# Tuning a nanobody against a BrnT family toxin

The target is a BrnT family toxin from Alphaproteobacteria.

Target sequence: MFSYDDDKREQTLRKHGIDFLDAAEVFASEHLLLPARSEIEQRQIAIGYVEGIAIAVVFTIRDDSIRIITARRARKNEREAYHTHVAQRDAENEKPN

Starting nanobody, numbered sequentially along the chain: DVQLVESGGGLVQAGGSLRVSCAASGRTSSILFMGWFRQAPGKEREFVAAILWSSGSTYYADSVKGRFTISRDSAKNTVYLQMNSLKPEDTAVYYCAAIVMPGPRSVSSEERYDYWGQGTQVTVSS

Here is the predicted structure of the unmutated complex.
């Protein structure tokens, strides 16, 4: 199971309507990984759809497991990057006939 | 490190049911997903089902939807695959697998998984 800060989970749920336990579903399907900057640790952002909603999950690797830092709705440029990524993959994998 | 041990395989008649189990030990707190794959003789290993450990959300291959149910018991660190309406083509070695690390591939991709069990044989006779 992944880790997180309990207070941050509560704040994120209140502010964005996103529970970290549900946000982890972003890792189940193909998703876009982007770097995120932190002066303390290496962070990444997973962009994908969970129950029809595009979300961005900020996470790091700690003790060889995922730690969710925060989650929010994906921004317009992040959604566009995701759709471009998926469209390129579908074109490469899906052949006519 | 995570260790996975499958059990519950056996011989069953077509139309019957069987439940296989996979017990995880070691660094089980790092498990993100647990899944089942299967490999029939002479075929490539194929995805069957996966479960997100935190929420219990489930994912299935089309060939088993409506017949198979994946579930978990968090207290026992165990995942189950309930197989109903079994067909001879379900005959395979069933492998338990775990995802602990991030990666862009979906749960249906075997390369996504970090740890694997030894497998348990399921044989469905006509």
């Amino acid at each position: 199971m992944f880790s997180y800060d309990d207070d941050k989970r509560e704040q994120t749920l209140r502010k964005h309507g996103i529970d970290f336990l549900d946000a982890a579903e972003v890792f189940a399907s193909e998703h876009l990984l982007l770097p995120a900057r932190s002066e303390i640790e290496q962070r990444q952002i997973a962009i994908g759809y969970v129950e029809g909603i595009a979300i961005a999950v900020v996470f790091t690797i700690r003790d060889d497991s995922i730690r969710i830092i925060t989650a929010r709705r994906a921004r317009k440029n992040e959604r566009e990057a995701y759709h471009t990524h998926v469209a390129q993959r579908d074109a490469e994998n899906e052949k006519p006939n | 490190d995570v260790q996975l041990v499958e059990s519950g395989g056996g011989l069953v008649q077509a139309g019957g049911s069987l439940r296989v189990s996979c017990a995880a030990s070691g660094r089980t707190s790092s498990i993100l997903f647990m899944g089942w794959f299967r490999q029939a003789p002479g075929k490539e290993r194929e995805f069957v089902a996966a479960i997100l450990w935190s929420s219990g959300s489930t994912y299935y291959a089309d060939s088993v939807k409506g017949r198979f149910t994946i579930s978990r018991d968090s207290a026992k660190n165990t995942v189950y695959l309930q197989m109903n309406s079994l067909k001879p083509e379900d005959t395979a070695v069933y492998y338990c697998a775990a995802i602990v690390m991030p990666g862009p591939r979906s749960v249906s991709s075997e390369e996504r998984y970090d740890y694997w069990g030894q497998g348990t044989q399921v044989t469905v006779s006509s």

All structures and binding outcomes here come from computed models of the complex, not from measurements.

Trial 1. The P102M variant was predicted to bind worse than the starting design. P102, in the nanobody's CDR3, had rested against a hydrophobic patch formed by the target's F59, I61 and I66. With methionine there, the model found no reliable binding arrangement. Methionine is also hydrophobic, so proline's compact shape or its restraint of the loop may be what mattered.

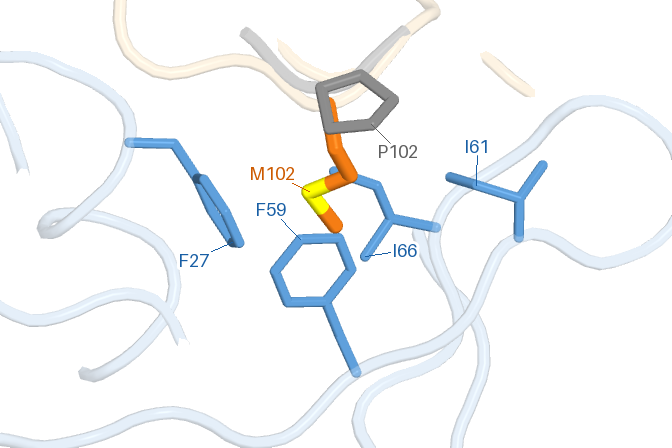
P102M overlaid on the earlier design's pose, with the old side chain in gray, the new one in orange, and target residues F27, F59, I61 and I66 in blue. Only one of the repeated predictions is pictured each time, with dashes for its possible hydrogen bonds; the description keeps to bonds found in a majority of the models.

Trial 2. With S30K in CDR1, predicted binding was about as strong as before. Serine had only grazed the target's M1, D64 and S65, whereas the longer lysine lay against D64 and S65 and hydrogen-bonded to the backbone of D63. The nanobody's Y59 also gained a hydrogen bond to the target's E25. These extra contacts brought no clear benefit, and the starting design remained the current lead.

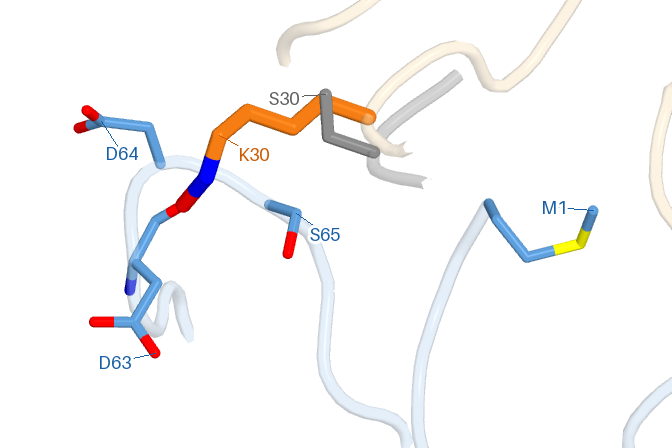
S30K beside target residues M1, D63, D64 and S65.

Trial 3. S29L was expected to make the nanobody a weaker binder. S29 of CDR1 had formed a main-chain hydrogen bond with the target's M1, and the leucine variant could not be placed with confidence. Leucine has the same backbone groups, so the lost bond is not directly explained, though a bulkier side chain might hinder the close approach it needs.

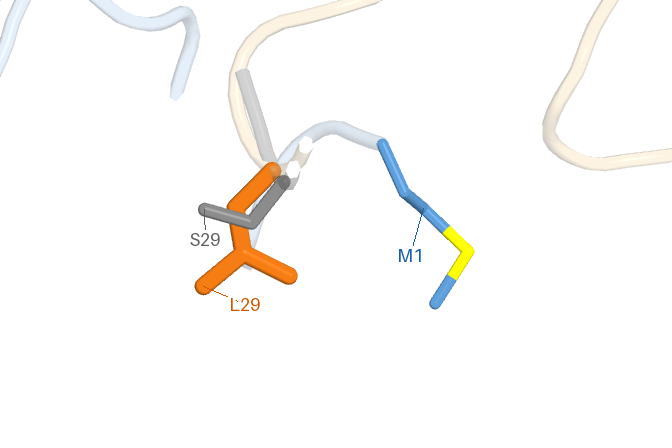
S29L next to the target's M1.

Trial 4. The modeled complex suggested that S57H/P102I loosened binding. S57 in CDR2 had touched and hydrogen-bonded to the target's E25, while P102 had covered the F59, I61 and I66 patch. The pair gave no dependable pose. Either substitution could have been responsible, although this was the second setback involving a hydrophobic replacement for P102.

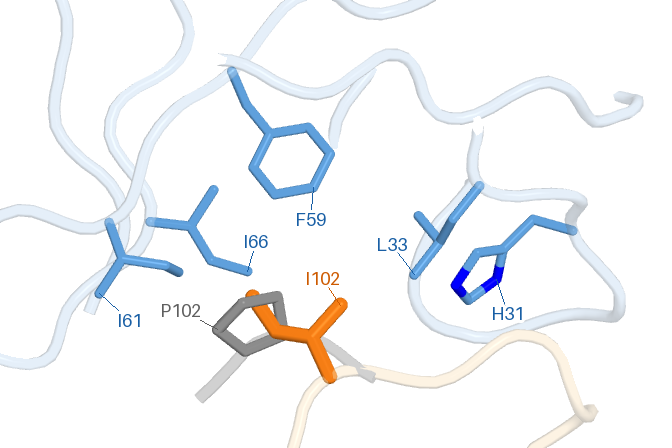
P102I among target residues H31, L33, F59, I61 and I66.

Trial 5. For R27K/S57H, the predicted interface improved, and the variant became the current lead. In CDR1, R27 had hydrogen-bonded to the backbone of the target's D63, and K27 instead made a salt bridge with D64. H57 kept serine's packing and hydrogen bond with the target's E25, which also gained a bond from the nanobody's Y59. Both residues suit acidic partners, and the credit cannot be divided. Histidine was evidently acceptable, which points to P102I as the likelier problem in trial 4.

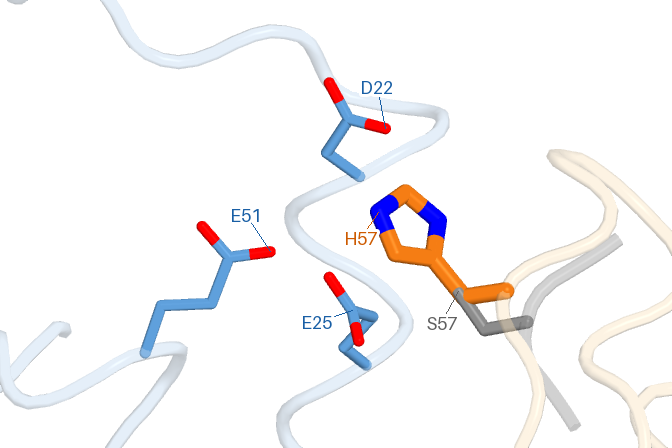
S57H with target residues D22, E25 and E51.

Trial 6. L32Y/R105W was computed to bind far less strongly than the current lead. The nanobody's L32, in CDR1, had nestled against the target's F27 and I66, and R105 in CDR3 had sat near the like-charged target residue R89. No credible complex emerged with the two aromatics. Removing a possible repulsion was not enough, perhaps because one or both rings were too large.

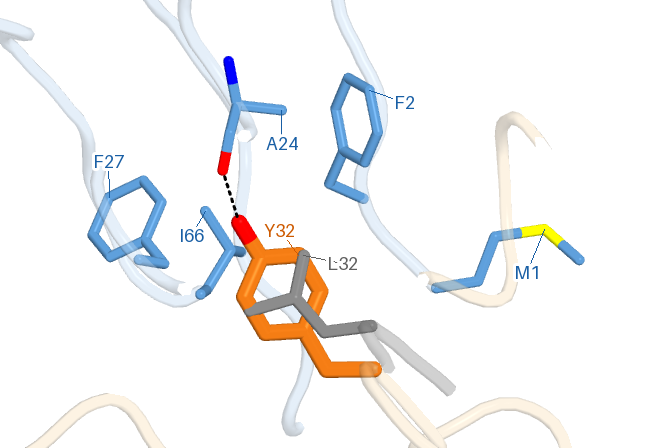
L32Y near target residues M1, F2, A24, F27 and I66.

Trial 7. R105Q/R112W was also predicted to weaken binding sharply. Glutamine removed the positive charge near the target's R89, and tryptophan replaced a CDR3 arginine that had only brushed the target's F27. The variant had no trustworthy pose. The sparse original contacts do not explain so large a loss, and neither substitution can be singled out.

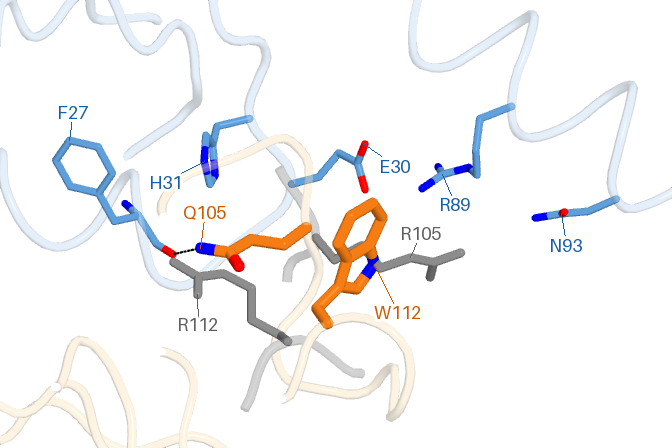
R105Q and R112W with target residues F27, E30, H31, R89 and N93.

Trial 8. The model suggested that F33Y greatly loosened binding. The nanobody's F33, in CDR1, had packed against F27 and A28 on a target helix, and the tyrosine version failed to settle into a convincing position. The only addition was a hydroxyl group, which suggests a snug, nonpolar site with no room or partner for it.

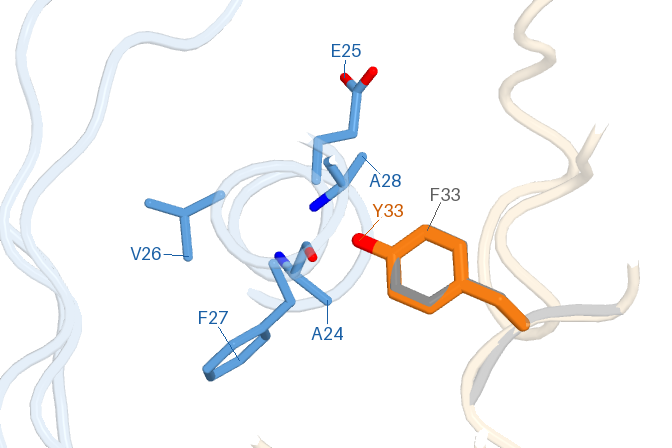
F33Y overlaid on the earlier design's pose, beside target residues A24, E25, F27 and A28.

Trial 9. For L52A, predicted binding was much worse. L52 in CDR2 had leaned on A24 and E25 of the same target helix, and no reliable arrangement was found after it was shortened. Alanine probably could not reach far enough to fill that space.

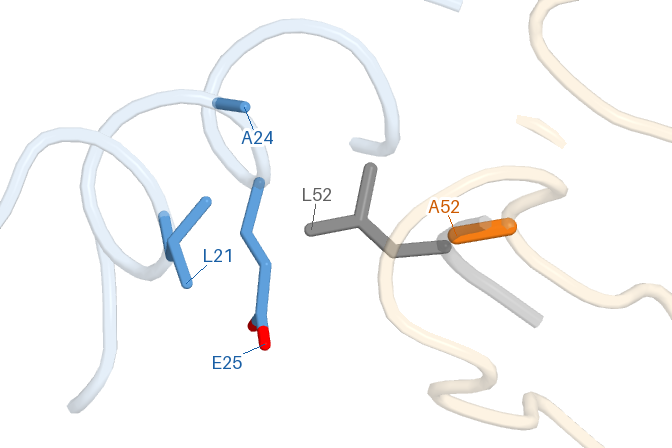
L52A facing target residues L21, A24 and E25.

Trial 10. P104G was predicted to bind more strongly than the current lead, and took its place. Glycine kept proline's main-chain hydrogen bond with the target's H31 and added backbone bonds to H31 and R89. Nearby in CDR3, P102 gained contact with the target's L33 and S106 gained a backbone bond to the target's E30, while G103 lost its bond to H31. Glycine offers flexibility and a backbone NH that proline lacks, which may have let the loop fit more closely.

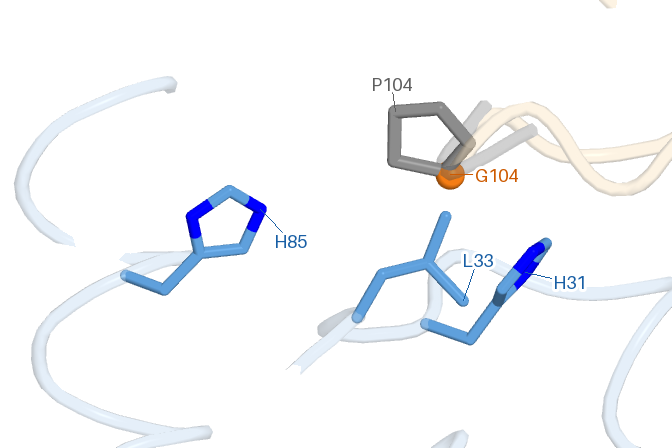
P104G with target residues H31, L33 and H85.

Trial 11. H57D/V107P was expected to make a far weaker binder. H57 had hydrogen-bonded to the target's E25, and V107 in CDR3 had both packed and made a main-chain bond with the target's A28. The variant could not be positioned reliably. Aspartate would put a negative charge beside E25, and proline cannot donate a backbone hydrogen bond, so either could plausibly have done the damage.

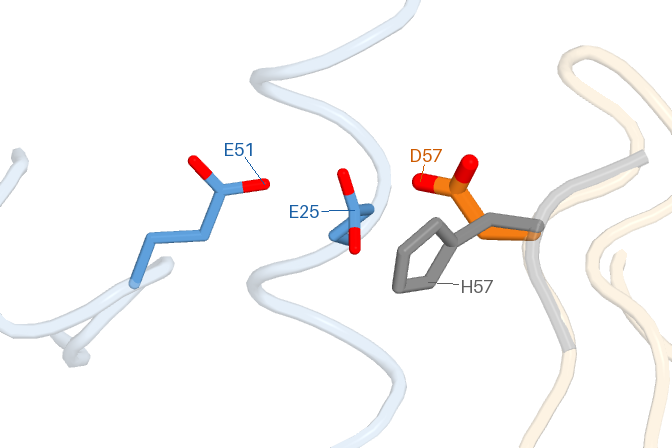
H57D overlaid on the earlier design's pose, near target residues E25 and E51.

Trial 12. Modeling indicated that F33Y/G103Y loosened binding considerably. The pair altered the ring resting on the target's F27 and A28, along with a CDR3 glycine that only skimmed the target's H31 and L33. No dependable complex resulted. F33Y had already caused a large drop alone, so this says little about tyrosine at 103.

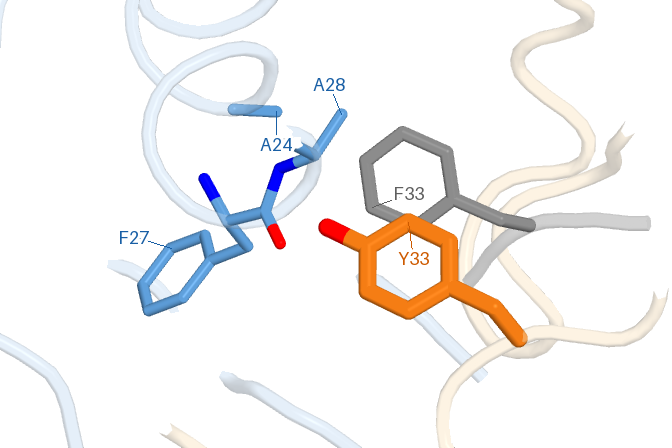
F33Y against target residues A24, F27 and A28.

Trial 13. The S54R variant had a better predicted interface and became the current lead. S54 in CDR2 had touched the target's F2, while arginine stretched along both F2 and Y4 and hydrogen-bonded to the F2 backbone. Its neighbors engaged more too: L52 reached F2, S55 met the target's L21, and H57 hydrogen-bonded to the target's D22. A long side chain with a polar tip seems well suited to this stretch of aromatic rings and accessible backbone.

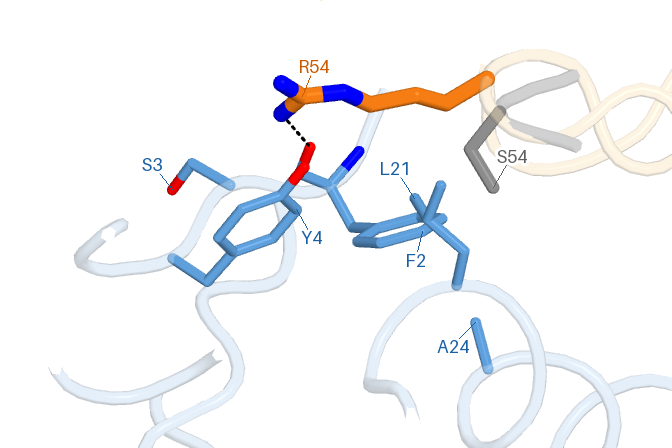
S54R alongside target residues F2, S3, Y4, L21 and A24.

Trial 14. G103V/G104R was computed to bind far less strongly than the current lead. G103 had made little contact, but G104 had held the target's H31 through backbone hydrogen bonds. With both glycines replaced, the placement became uncertain. The larger residues may have crowded the turn or restricted its shape, and arginine might also have been repelled by the target's R89.

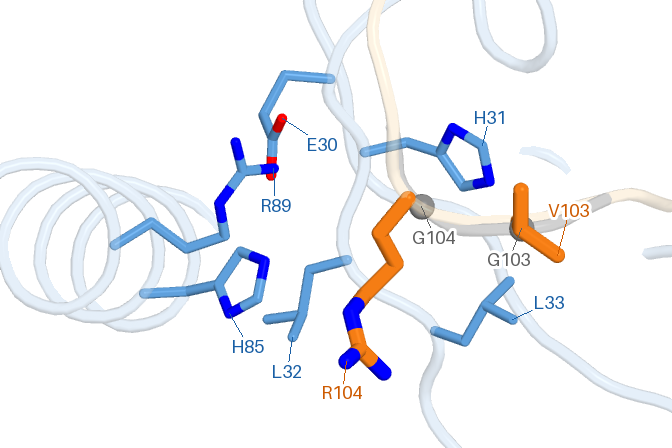
G103V and G104R with target residues E30, H31, L32, L33, H85 and R89.

Trial 15. R105P was predicted to leave binding about the same, so the current lead was kept. Proline still touched the target's R89, without the like charge. G103 regained a backbone bond to the target's H31, but G104 lost one, and the nanobody's M101 lost contact with the target's I61 and D64. These shifts may have offset any relief from repulsion. Arginine thus appeared dispensable here, so losing its charge seems unlikely to explain trials 6 and 7.

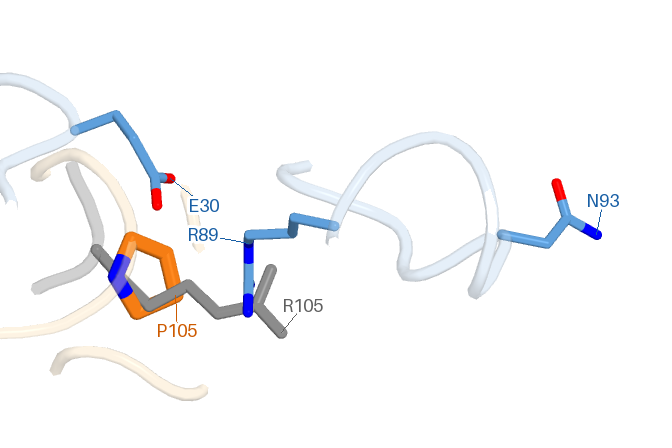
R105P near target residues E30, R89 and N93.

Trial 16. The modeled complex suggested that S30K/G103S tightened binding, and it became the current lead. K30 lay against the target's D64, as serine had in the preceding lead, and S103 stayed as marginal to the target's H31 and L33 as glycine had been. P102 traded contact with L33 for H31. These small differences do not explain the gain. S30K alone had been neutral, but in an earlier design, so G103S cannot take sole credit.

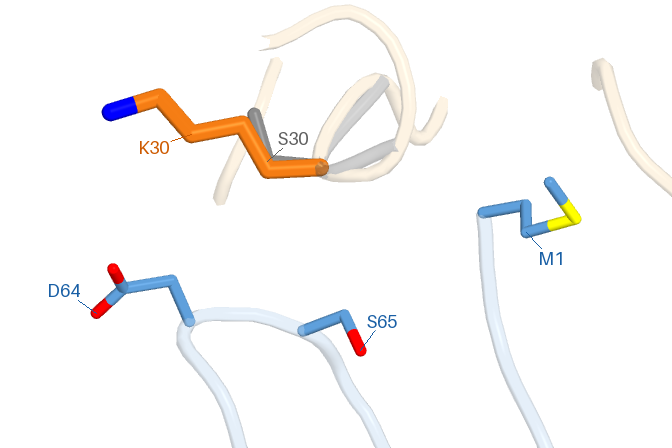
S30K with target residues M1, D64 and S65.

Trial 17. For S55Y/H57Y, predicted binding was much worse. In CDR2, S55 had touched the target's L21, and H57 had packed against the target's D22 and E25 while hydrogen-bonding to D22. The double tyrosine variant had no credible pose. Two large rings may have crowded the helix, though their separate effects are unknown.

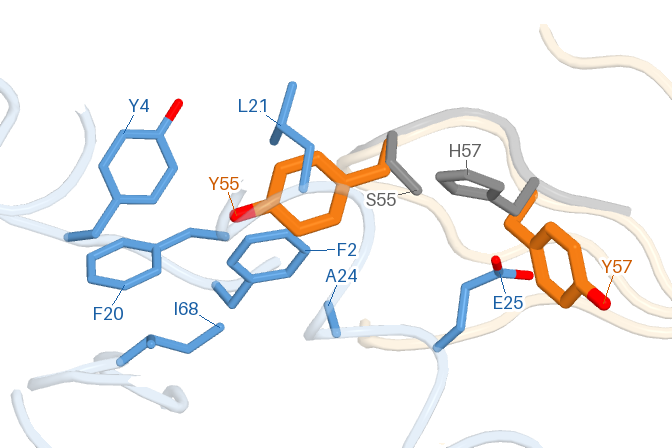
S55Y and H57Y overlaid on the earlier design's pose, among target residues F2, Y4, L21, A24 and E25.

The best design overall came from trial 16 and carried R27K/S30K/S54R/S57H/G103S/P104G. It was predicted to bind far better than the starting nanobody, with a confidently modeled interface.

Final sequence: DVQLVESGGGLVQAGGSLRVSCAASGKTSKILFMGWFRQAPGKEREFVAAILWRSGHTYYADSVKGRFTISRDSAKNTVYLQMNSLKPEDTAVYYCAAIVMPSGRSVSSEERYDYWGQGTQVTVSS

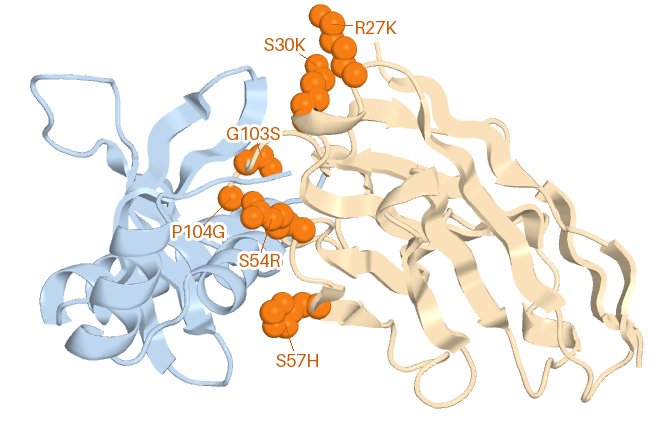
The whole final complex, with the target in pale blue, the nanobody in pale orange, and side chains that differ from the start as orange spheres.

The predictions favor a closely fitted hydrophobic center. The nanobody's L32, F33, L52 and P102 covered the target's F2, A24, F27, A28, F59 and I66. Single substitutions supported phenylalanine at 33, leucine at 52 and proline at 102, while the evidence for leucine at 32 came only from a pair.

Around that center, the models favor main-chain pairing, from the nanobody's S29 and I31 to the target's M1, from G104 to H31, and from V107 to A28. Serine was preferred to leucine at 29, and glycine to proline at 104. They also favor a long arginine at 54 along the target's F2 and Y4, and hydrogen-bonding side chains, here H57 and Y59, facing the acidic D22 and E25. Lysines at 27 and 30 and serine at 103 were kept only as parts of pairs, and the K27 salt bridge was not among the final contacts.

The predictions argue against enlarging or trimming the central side chains, even by one hydroxyl. Less certainly, they warn against an acid at 57, proline at 107, and bulky pairs at 55 and 57 or at 103 and 104. Removing the positive charge at 105 offered no predicted gain by itself.